# Fitting a minibinder to an Actinomycetes DNA alkylation repair protein

How do you cover exposed tryptophans and small hydrophobic side chains while accommodating the charged residues among them? That was the problem posed by this mostly helical site on a DNA alkylation repair protein from Actinomycetes. Nothing was tested at the bench, so all structures and binding effects here are computed predictions.

Target sequence: MKKSPHAEELRLAWSADPDPVVASAGWALTTERVAKKPDGLDLAGLLDVIEAEMKDAPDRLQWAMNHCLAQIGIAHAEHRARAIDIGERLEVLKDYPTSPGCTSPFAPIWITEMVRRQGN

Starting minibinder: DFKEFFKEHYFKKFYFSKKEIRDLIRKSFEKRGIDSSKPEEEVFEEVSESIFFQEDKYYLFLN

Here is the predicted structure of the unmutated complex.
């Protein structure tokens, strides 16, 4: 595969950057990795960070962390119950307006709906 | 209309332009002492697939 070693180094560096715009880019790459290349990821550790930091994160970073929370719950059944619990307790995007035919970005709803569509 | 409202309020907060991504990579490579443009372009292509995945995230919400 043609994956650049620099992309993973940037994912880690960006995720730790104090600039929330840069950090959100790192979290977006992390969400992709949760979905497509989870080998070696500490999913429980990601949930620890989200649980501790997402509620008070600046808007753009908060959205990126919320997506990662949802993706963990969608893609990894062993972490699903915890991902839903974190979403319910933090309530990030709970009241975000959702159109008919769209799934809410609220992680408990997002996870549950995507799992349902997978036929389970 | 509904999709346009969602793009206006959701994707602006989550979306990265190609220029923003290139600037981030360039600054990161400068910080690390890497000054070849070839590594930047390879990383940009890989990262842009992931970050421009934002359009697909919006689409998933409409599902």
């Amino acid at each position: 595969m043609k994956k650049s070693p620099h992309a993973e180094e940037l994912r880690l560096a960006w995720s730790a950057d104090p600039d929330p715009v840069v950090a959100s880019a790192g979290w977006a790459l992390t969400t992709e990795r949760v979905a497509k290349k989870p080998d070696g990821l500490d999913l429980a550790g990601l949930l620890d960070v989200i649980e501790a930091e997402m509620k008070d994160a600046p808007d753009r970073l908060q959205w990126a962390m919320n997506h990662c929370l949802a993706q963990i719950g969608i893609a990894h059944a062993e972490h699903r119950a915890r991902a839903i619990d974190i979403g319910e307790r933090l309530e990030v995007l709970k009241d975000y307006p959702t159109s008919p035919g769209c799934t809410s970005p609220f992680a408990p709803i997002w996870i549950t709906e995507m799992v349902r569509r997978q036929g389970n | 209309d509904f999709k346009e409202f969602f793009k206006e309020h959701y994707f602006k907060k989550f979306y990265f332009s190609k220029k923003e991504i290139r600037d981030l990579i360039r600054k990161s490579f400068e910080k690390r002492g890497i000054d070849s443009s070839k590594p930047e372009e390879e990383v940009f292509e890989e990262v842009s697939e992931s970050i421009f995945f934002q359009e697909d995230k919006y689409y998933l919400f409409l599902n």

Each variant was made from the best design so far, called the parent. Mutations always refer to the binder.

## 1. F2Y/L62V

With F2Y/L62V in this binder, predicted binding stayed put. Tyrosine settled against target S99, while valine drew back from target C102 and the binder's tail lost hydrogen bonds to target G101, T103 and R117. Those bonds were apparently dispensable or compensated for.

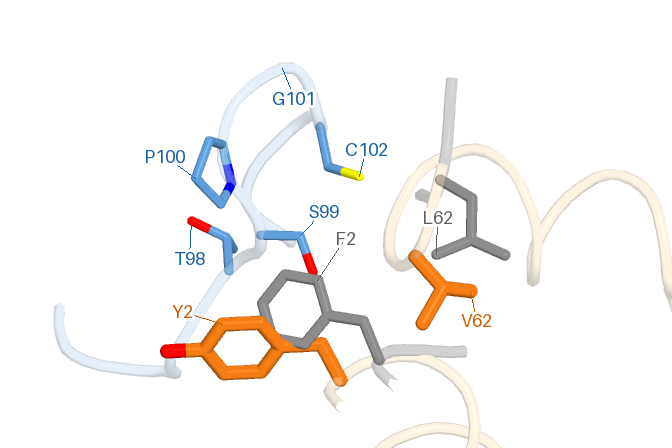
F2Y/L62V near target S99 and C102, with old side chains in gray, new ones in orange and target residues in blue. Each close-up shows one of several predicted models, with close polar atoms joined by dashes; only those that persist from model to model count as bonds in the text.

## 2. F14W/L62Y

For F14W/L62Y, predicted affinity stayed level with the parent. Loop position 14 still lay against target W63, and 62 against target C102, so the larger rings found no new partners.

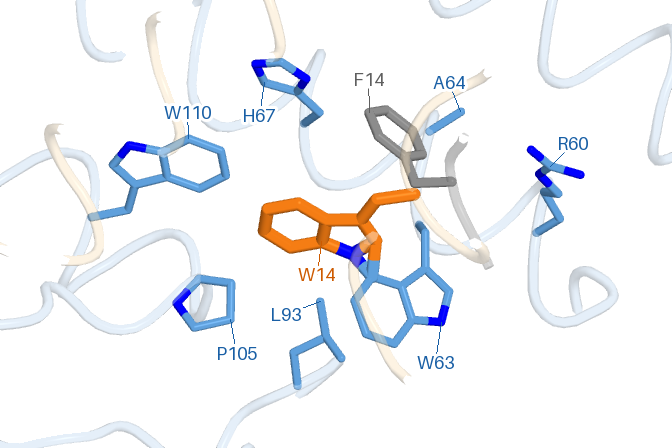
F14W beside target R60, W63 and H67.

## 3. F6Y/F14W/F29I/V43S

In modelled binding, F6Y/F14W/F29I/V43S was inferior to the parent. No reliable pose emerged. Since F14W had been tolerated, I suspected the smaller side chains at 29 and 43, where the originals had covered target H6.

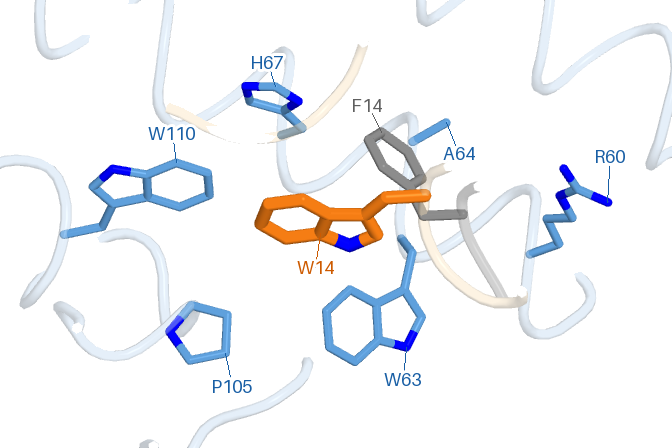
F14W among target W63, P105 and W110.

## 4. F16R/L24F/I34Y

F16R/L24F/I34Y was predicted to be a weaker binder than the parent, and its placement was uncertain. Binder F16 had rested on target S24, A25 and R60. Arginine there may have put like charges together, although its effect was not isolated.

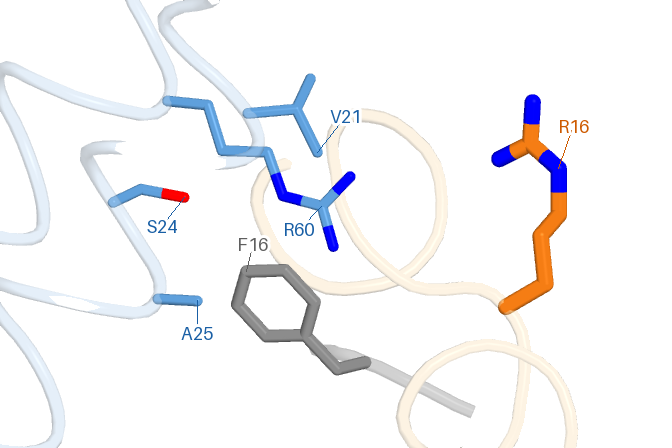
F16R overlaid on the parent's pose, near target V21, S24, A25 and R60.

## 5. I25H/E46Q/S50R/L62V

I25H/E46Q/S50R/L62V was worth a look because it impaired predicted binding. Without a dependable pose, the cause stayed open. One candidate was polar histidine replacing binder I25 against the hydrophobic target pair L10 and W14.

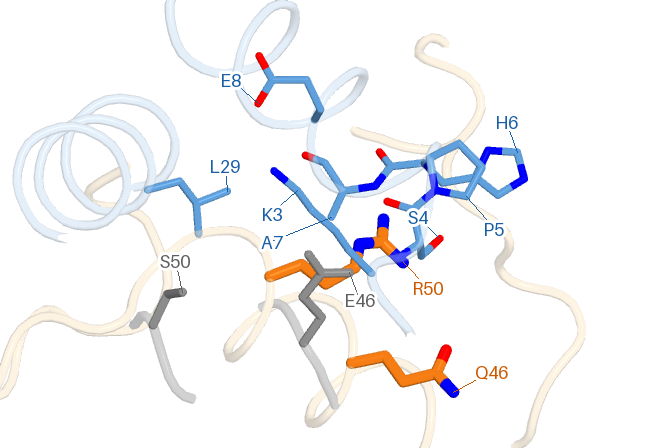
E46Q/S50R overlaid on the parent's pose, near target S4, A7 and L29.

## 6. L24F/V47I

With L24F/V47I, predicted binding went up sharply, and this became the parent. On helix 2, L24 had reached only target W14, whereas phenylalanine also covered V21, V22 and A25. On helix 3, isoleucine kept valine's contact with target L29 and added A7 and W14.

Together they plausibly filled spare room around the target tryptophan, outweighing a lost salt bridge between binder E20 and target R60. Neither was tested alone.

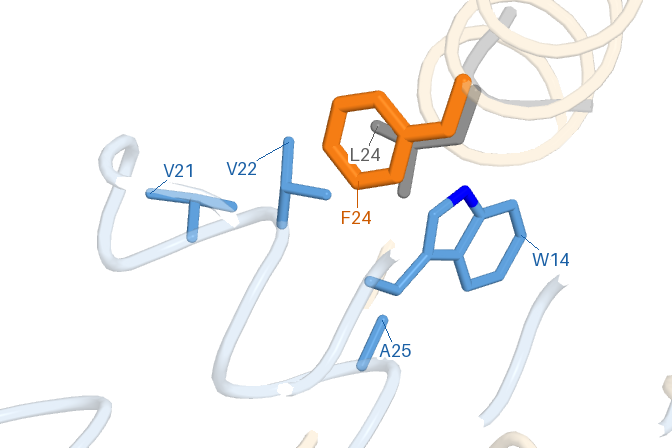
L24F against target W14, V21, V22 and A25.

## 7. F6A/Y10I/L62K

For F6A/Y10I/L62K, computed affinity held level. Removing the rings at 6 and 10 cost their contacts with target W63, P105 and W110, while lysine only grazed the surface. New packing may have compensated, including binder I10 on target Y96 and binder F61 on target P105.

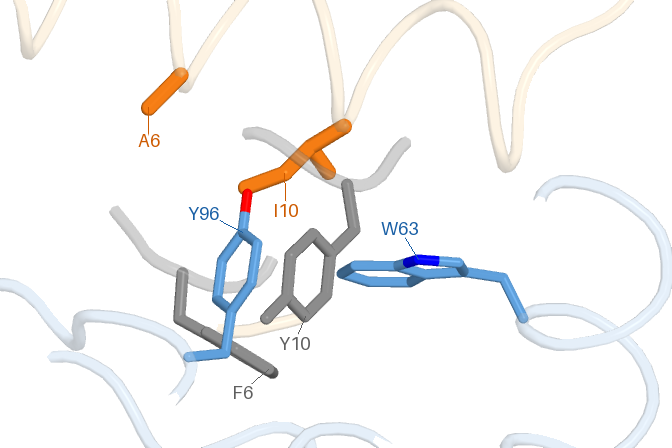
F6A/Y10I near target W63 and Y96, with the parent overlaid on the new pose.

## 8. F6L/E20L/I51L

F6L/E20L/I51L left the design inferior to the parent in predicted binding. L51 added target A28 and L20 remained peripheral, but L6 lost phenylalanine's packing on target P105 and W110. Alanine had been tolerated at 6, so that loss alone was an unconvincing explanation.

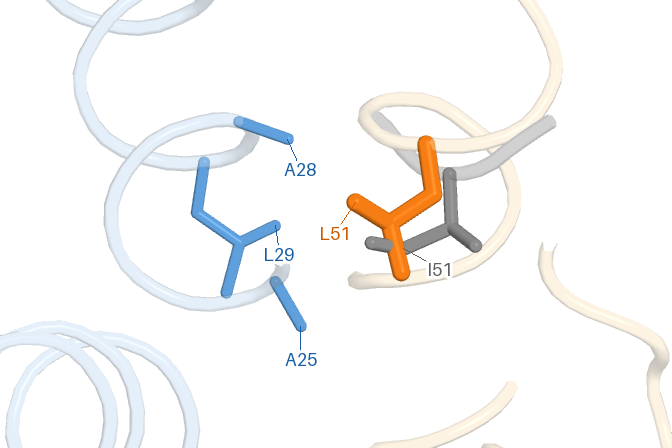
I51L beside target A25, A28 and L29.

## 9. F2E/F14W/I25Y/V43H

F2E/F14W/I25Y/V43H came out as a far weaker predicted binder, with no trustworthy pose. Glutamate introduced charge where a ring had lain on target C102, T103 and R117. Tyrosine may also have crowded target L10 and W14.

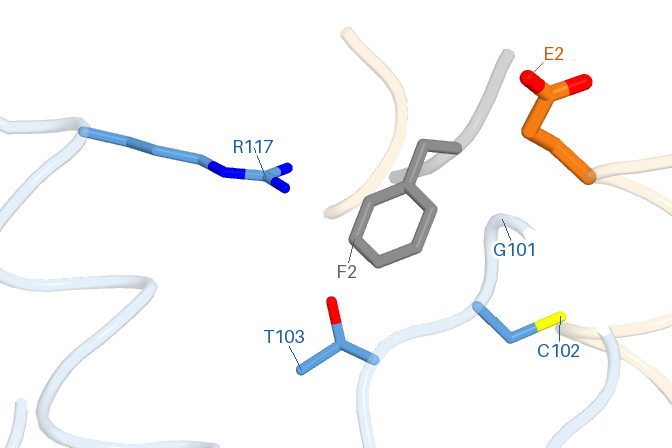
F2E overlaid on the parent's pose, near target C102, T103 and R117.

## 10. E8S/L60Q

E8S/L60Q impaired modelled binding. Position 8 stayed off the interface, while Q60 gained a hydrogen bond to target W110. Elsewhere, binder I47 lost target A7 and binder S50 lost target L29, but the contacts did not clearly explain the decline.

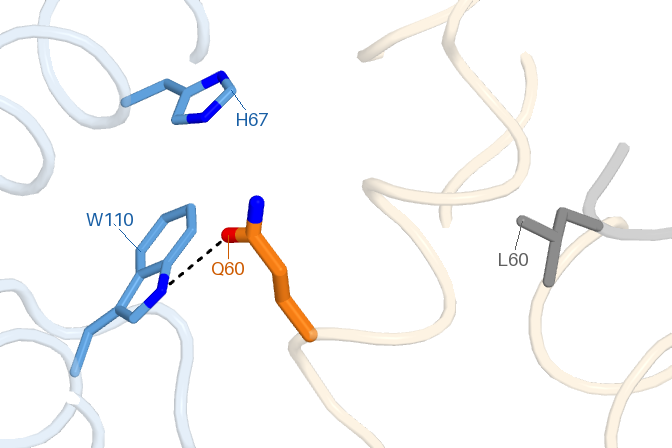
L60Q near target H67 and W110, with the parent overlaid on the new pose.

## 11. K13A/P39L/S50K

Once K13A/P39L/S50K was made, predicted binding went up, and all three were carried forward. Alanine retained contact with target W63, and leucine packed against target H6, which proline had only brushed. Lysine stayed on target L29 and E32, where its positive charge plausibly suited the glutamate. The salt bridge from binder E20 to target R60 also returned.

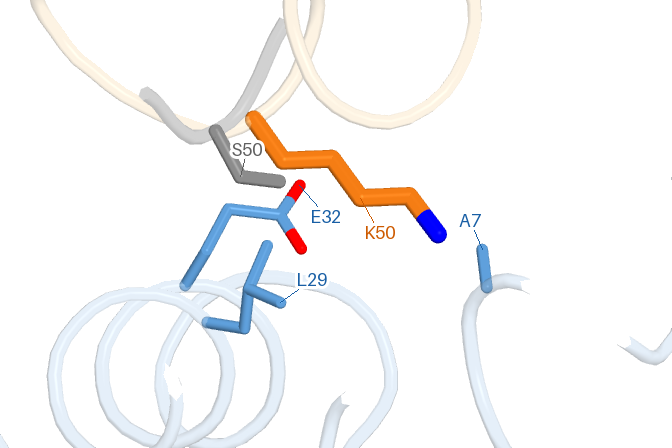
S50K beside target L29 and E32.

## 12. F24L/S28A/E40F/I51N

For F24L/S28A/E40F/I51N, expected affinity fell steeply. Leucine gave up target V21 and A25, alanine could not keep serine's hydrogen bond to target W14, and asparagine left target A28 and L29. Position 40 made no lasting contact, so erosion of this hydrophobic patch was the likely cause.

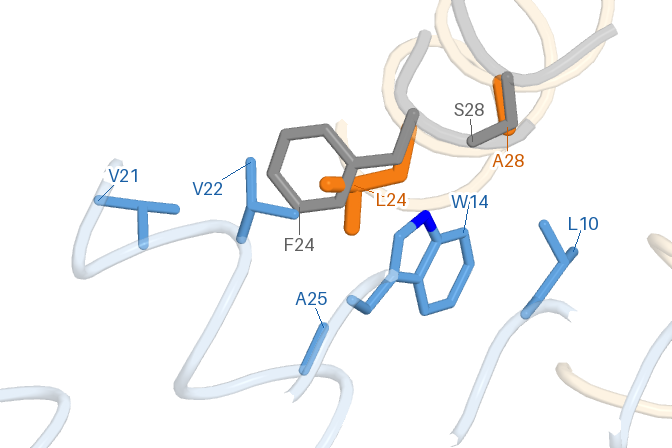
F24L/S28A around target L10, W14, V21 and A25.

## 13. A13K/L39V/I47F

In computed binding, A13K/L39V/I47F was far inferior to the parent. Yet lysine formed a salt bridge with target D59, valine kept target H6, and phenylalanine added target A7 and L10. The ring may have been too bulky, since binder F16 and V43 each lost some packing.

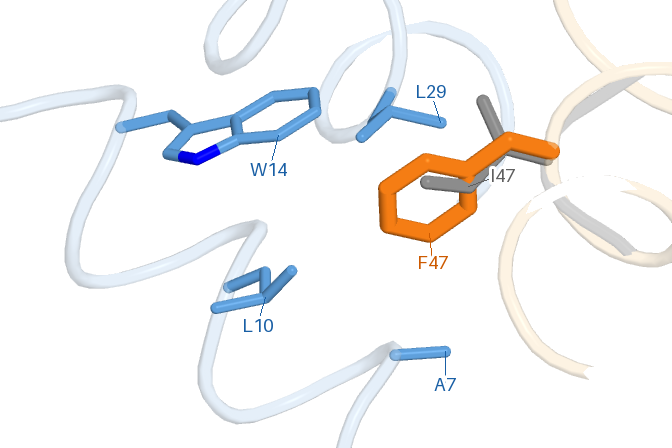
I47F among target A7, L10, W14 and L29.

## 14. F6Y/H9N/Y10H/E20Q

F6Y/H9N/Y10H/E20Q was a stronger predicted binder and became the parent. The pose shifted, taking position 6 on helix 1 from target C102 to W63, H67 and W110, with a hydrogen bond to H67. N9 hydrogen-bonded to the backbone of target T103, and position 10 traded packing on target W63 for a backbone hydrogen bond to Y96.

Glutamine at 20 gave up the salt bridge to target R60. Better seating of helix 1, including binder F5 on target W110 and M114, presumably repaid that loss.

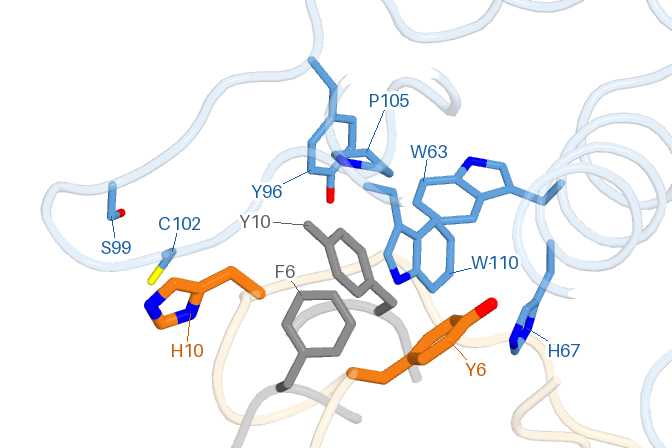
F6Y/Y10H among target W63, H67, Y96 and W110.

## 15. N9H/H10F/I25V/K50S

N9H/H10F/I25V/K50S weakened predicted binding. The pose moved again, and the hydrogen bonds to target T103, Y96 and H67 disappeared, suggesting that they had helped seat helix 1. Serine also fell short of lysine's packing on target L29 and E32, whereas valine kept isoleucine's partners.

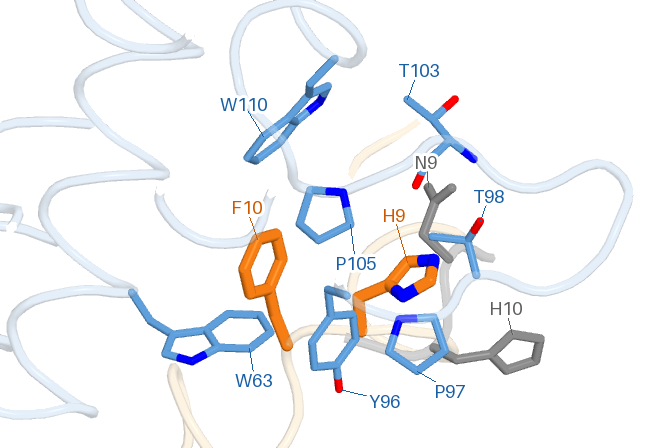
N9H/H10F near target W63, Y96 and T103, with the parent overlaid on the new pose.

## 16. F14V/Y15F/F29Y/K50G

With F14V/Y15F/F29Y/K50G, predicted binding went down sharply. Valine lost target D59 and W63, tyrosine loosened from target H6, and glycine left no side chain to cover target L29. These packing losses probably added up. Position 15 kept its hydrogen bond to target R60, which ran through the binder's backbone.

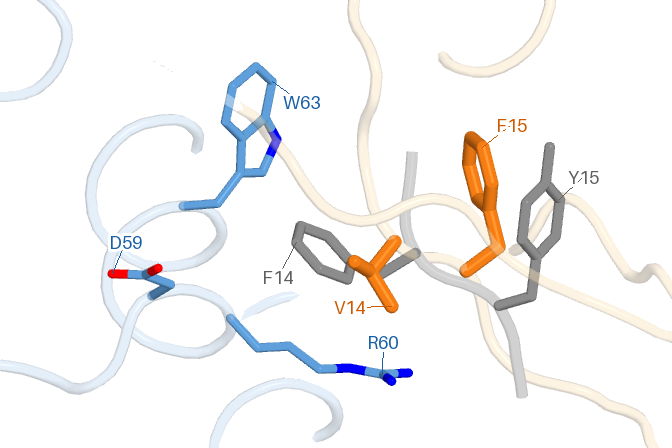
F14V/Y15F beside target D59, R60 and W63.

## 17. F16W/I25V/S28L

For F16W/I25V/S28L, modelled affinity fell far below the parent's, and no credible pose was found. Leucine removed the hydroxyl that had bonded to target W14, and tryptophan may have been too large for the surface at target V21, S24 and A25.

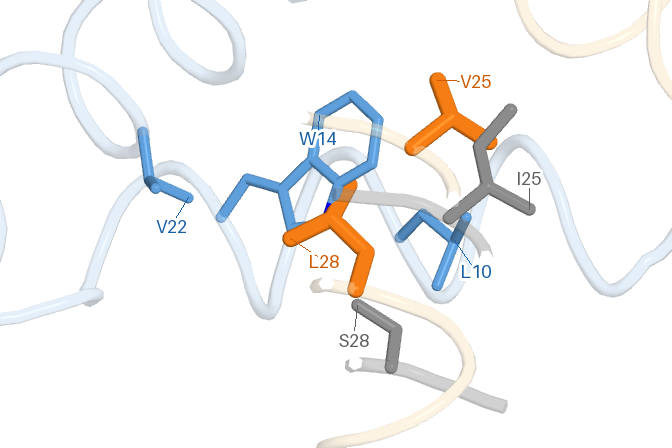
I25V/S28L overlaid on the parent's pose, near target L10, W14 and V22.

## What this target wants

The best design was variant 14, with far better predicted binding than the start. It carried F6Y/H9N/Y10H/K13A/E20Q/L24F/P39L/V47I/S50K.

Final sequence: DFKEFYKENHFKAFYFSKKQIRDFIRKSFEKRGIDSSKLEEEVFEEISEKIFFQEDKYYLFLN

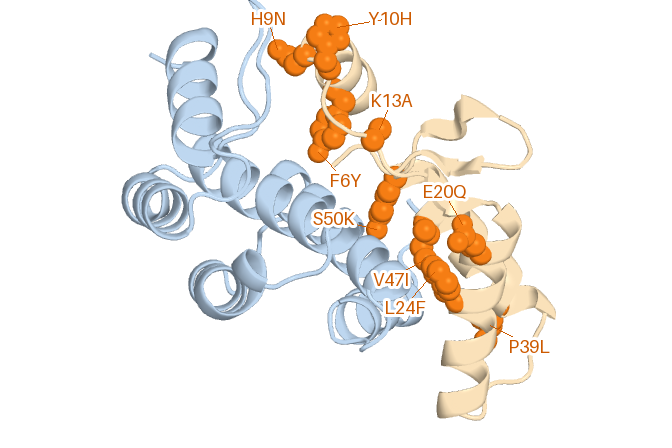
The final complex, with the target in pale blue, the binder in pale orange and mutated side chains as orange spheres.

The predictions favored a closely fitted hydrophobic collar around target W14: phenylalanine at binder position 24, branched aliphatic residues at 25 and 47, and a small hydrogen-bonding serine at 28. Phenylalanines at 14, 16 and 29 covered target W63, A25 and H6 respectively, while lysine at 50 spanned target L29 and E32. Toward target H67, Y96, T103 and W110, the preferred combination was tyrosine at 6 with polar residues at 9 and 10.

Because mutations came in groups, these preferences remain inferences. The predictions went against variants that shrank 14, 24 or 50, put larger rings at 16, 25 or 47, or removed the hydroxyl at 28. An added salt bridge or hydrogen bond did not reliably help when packing elsewhere suffered.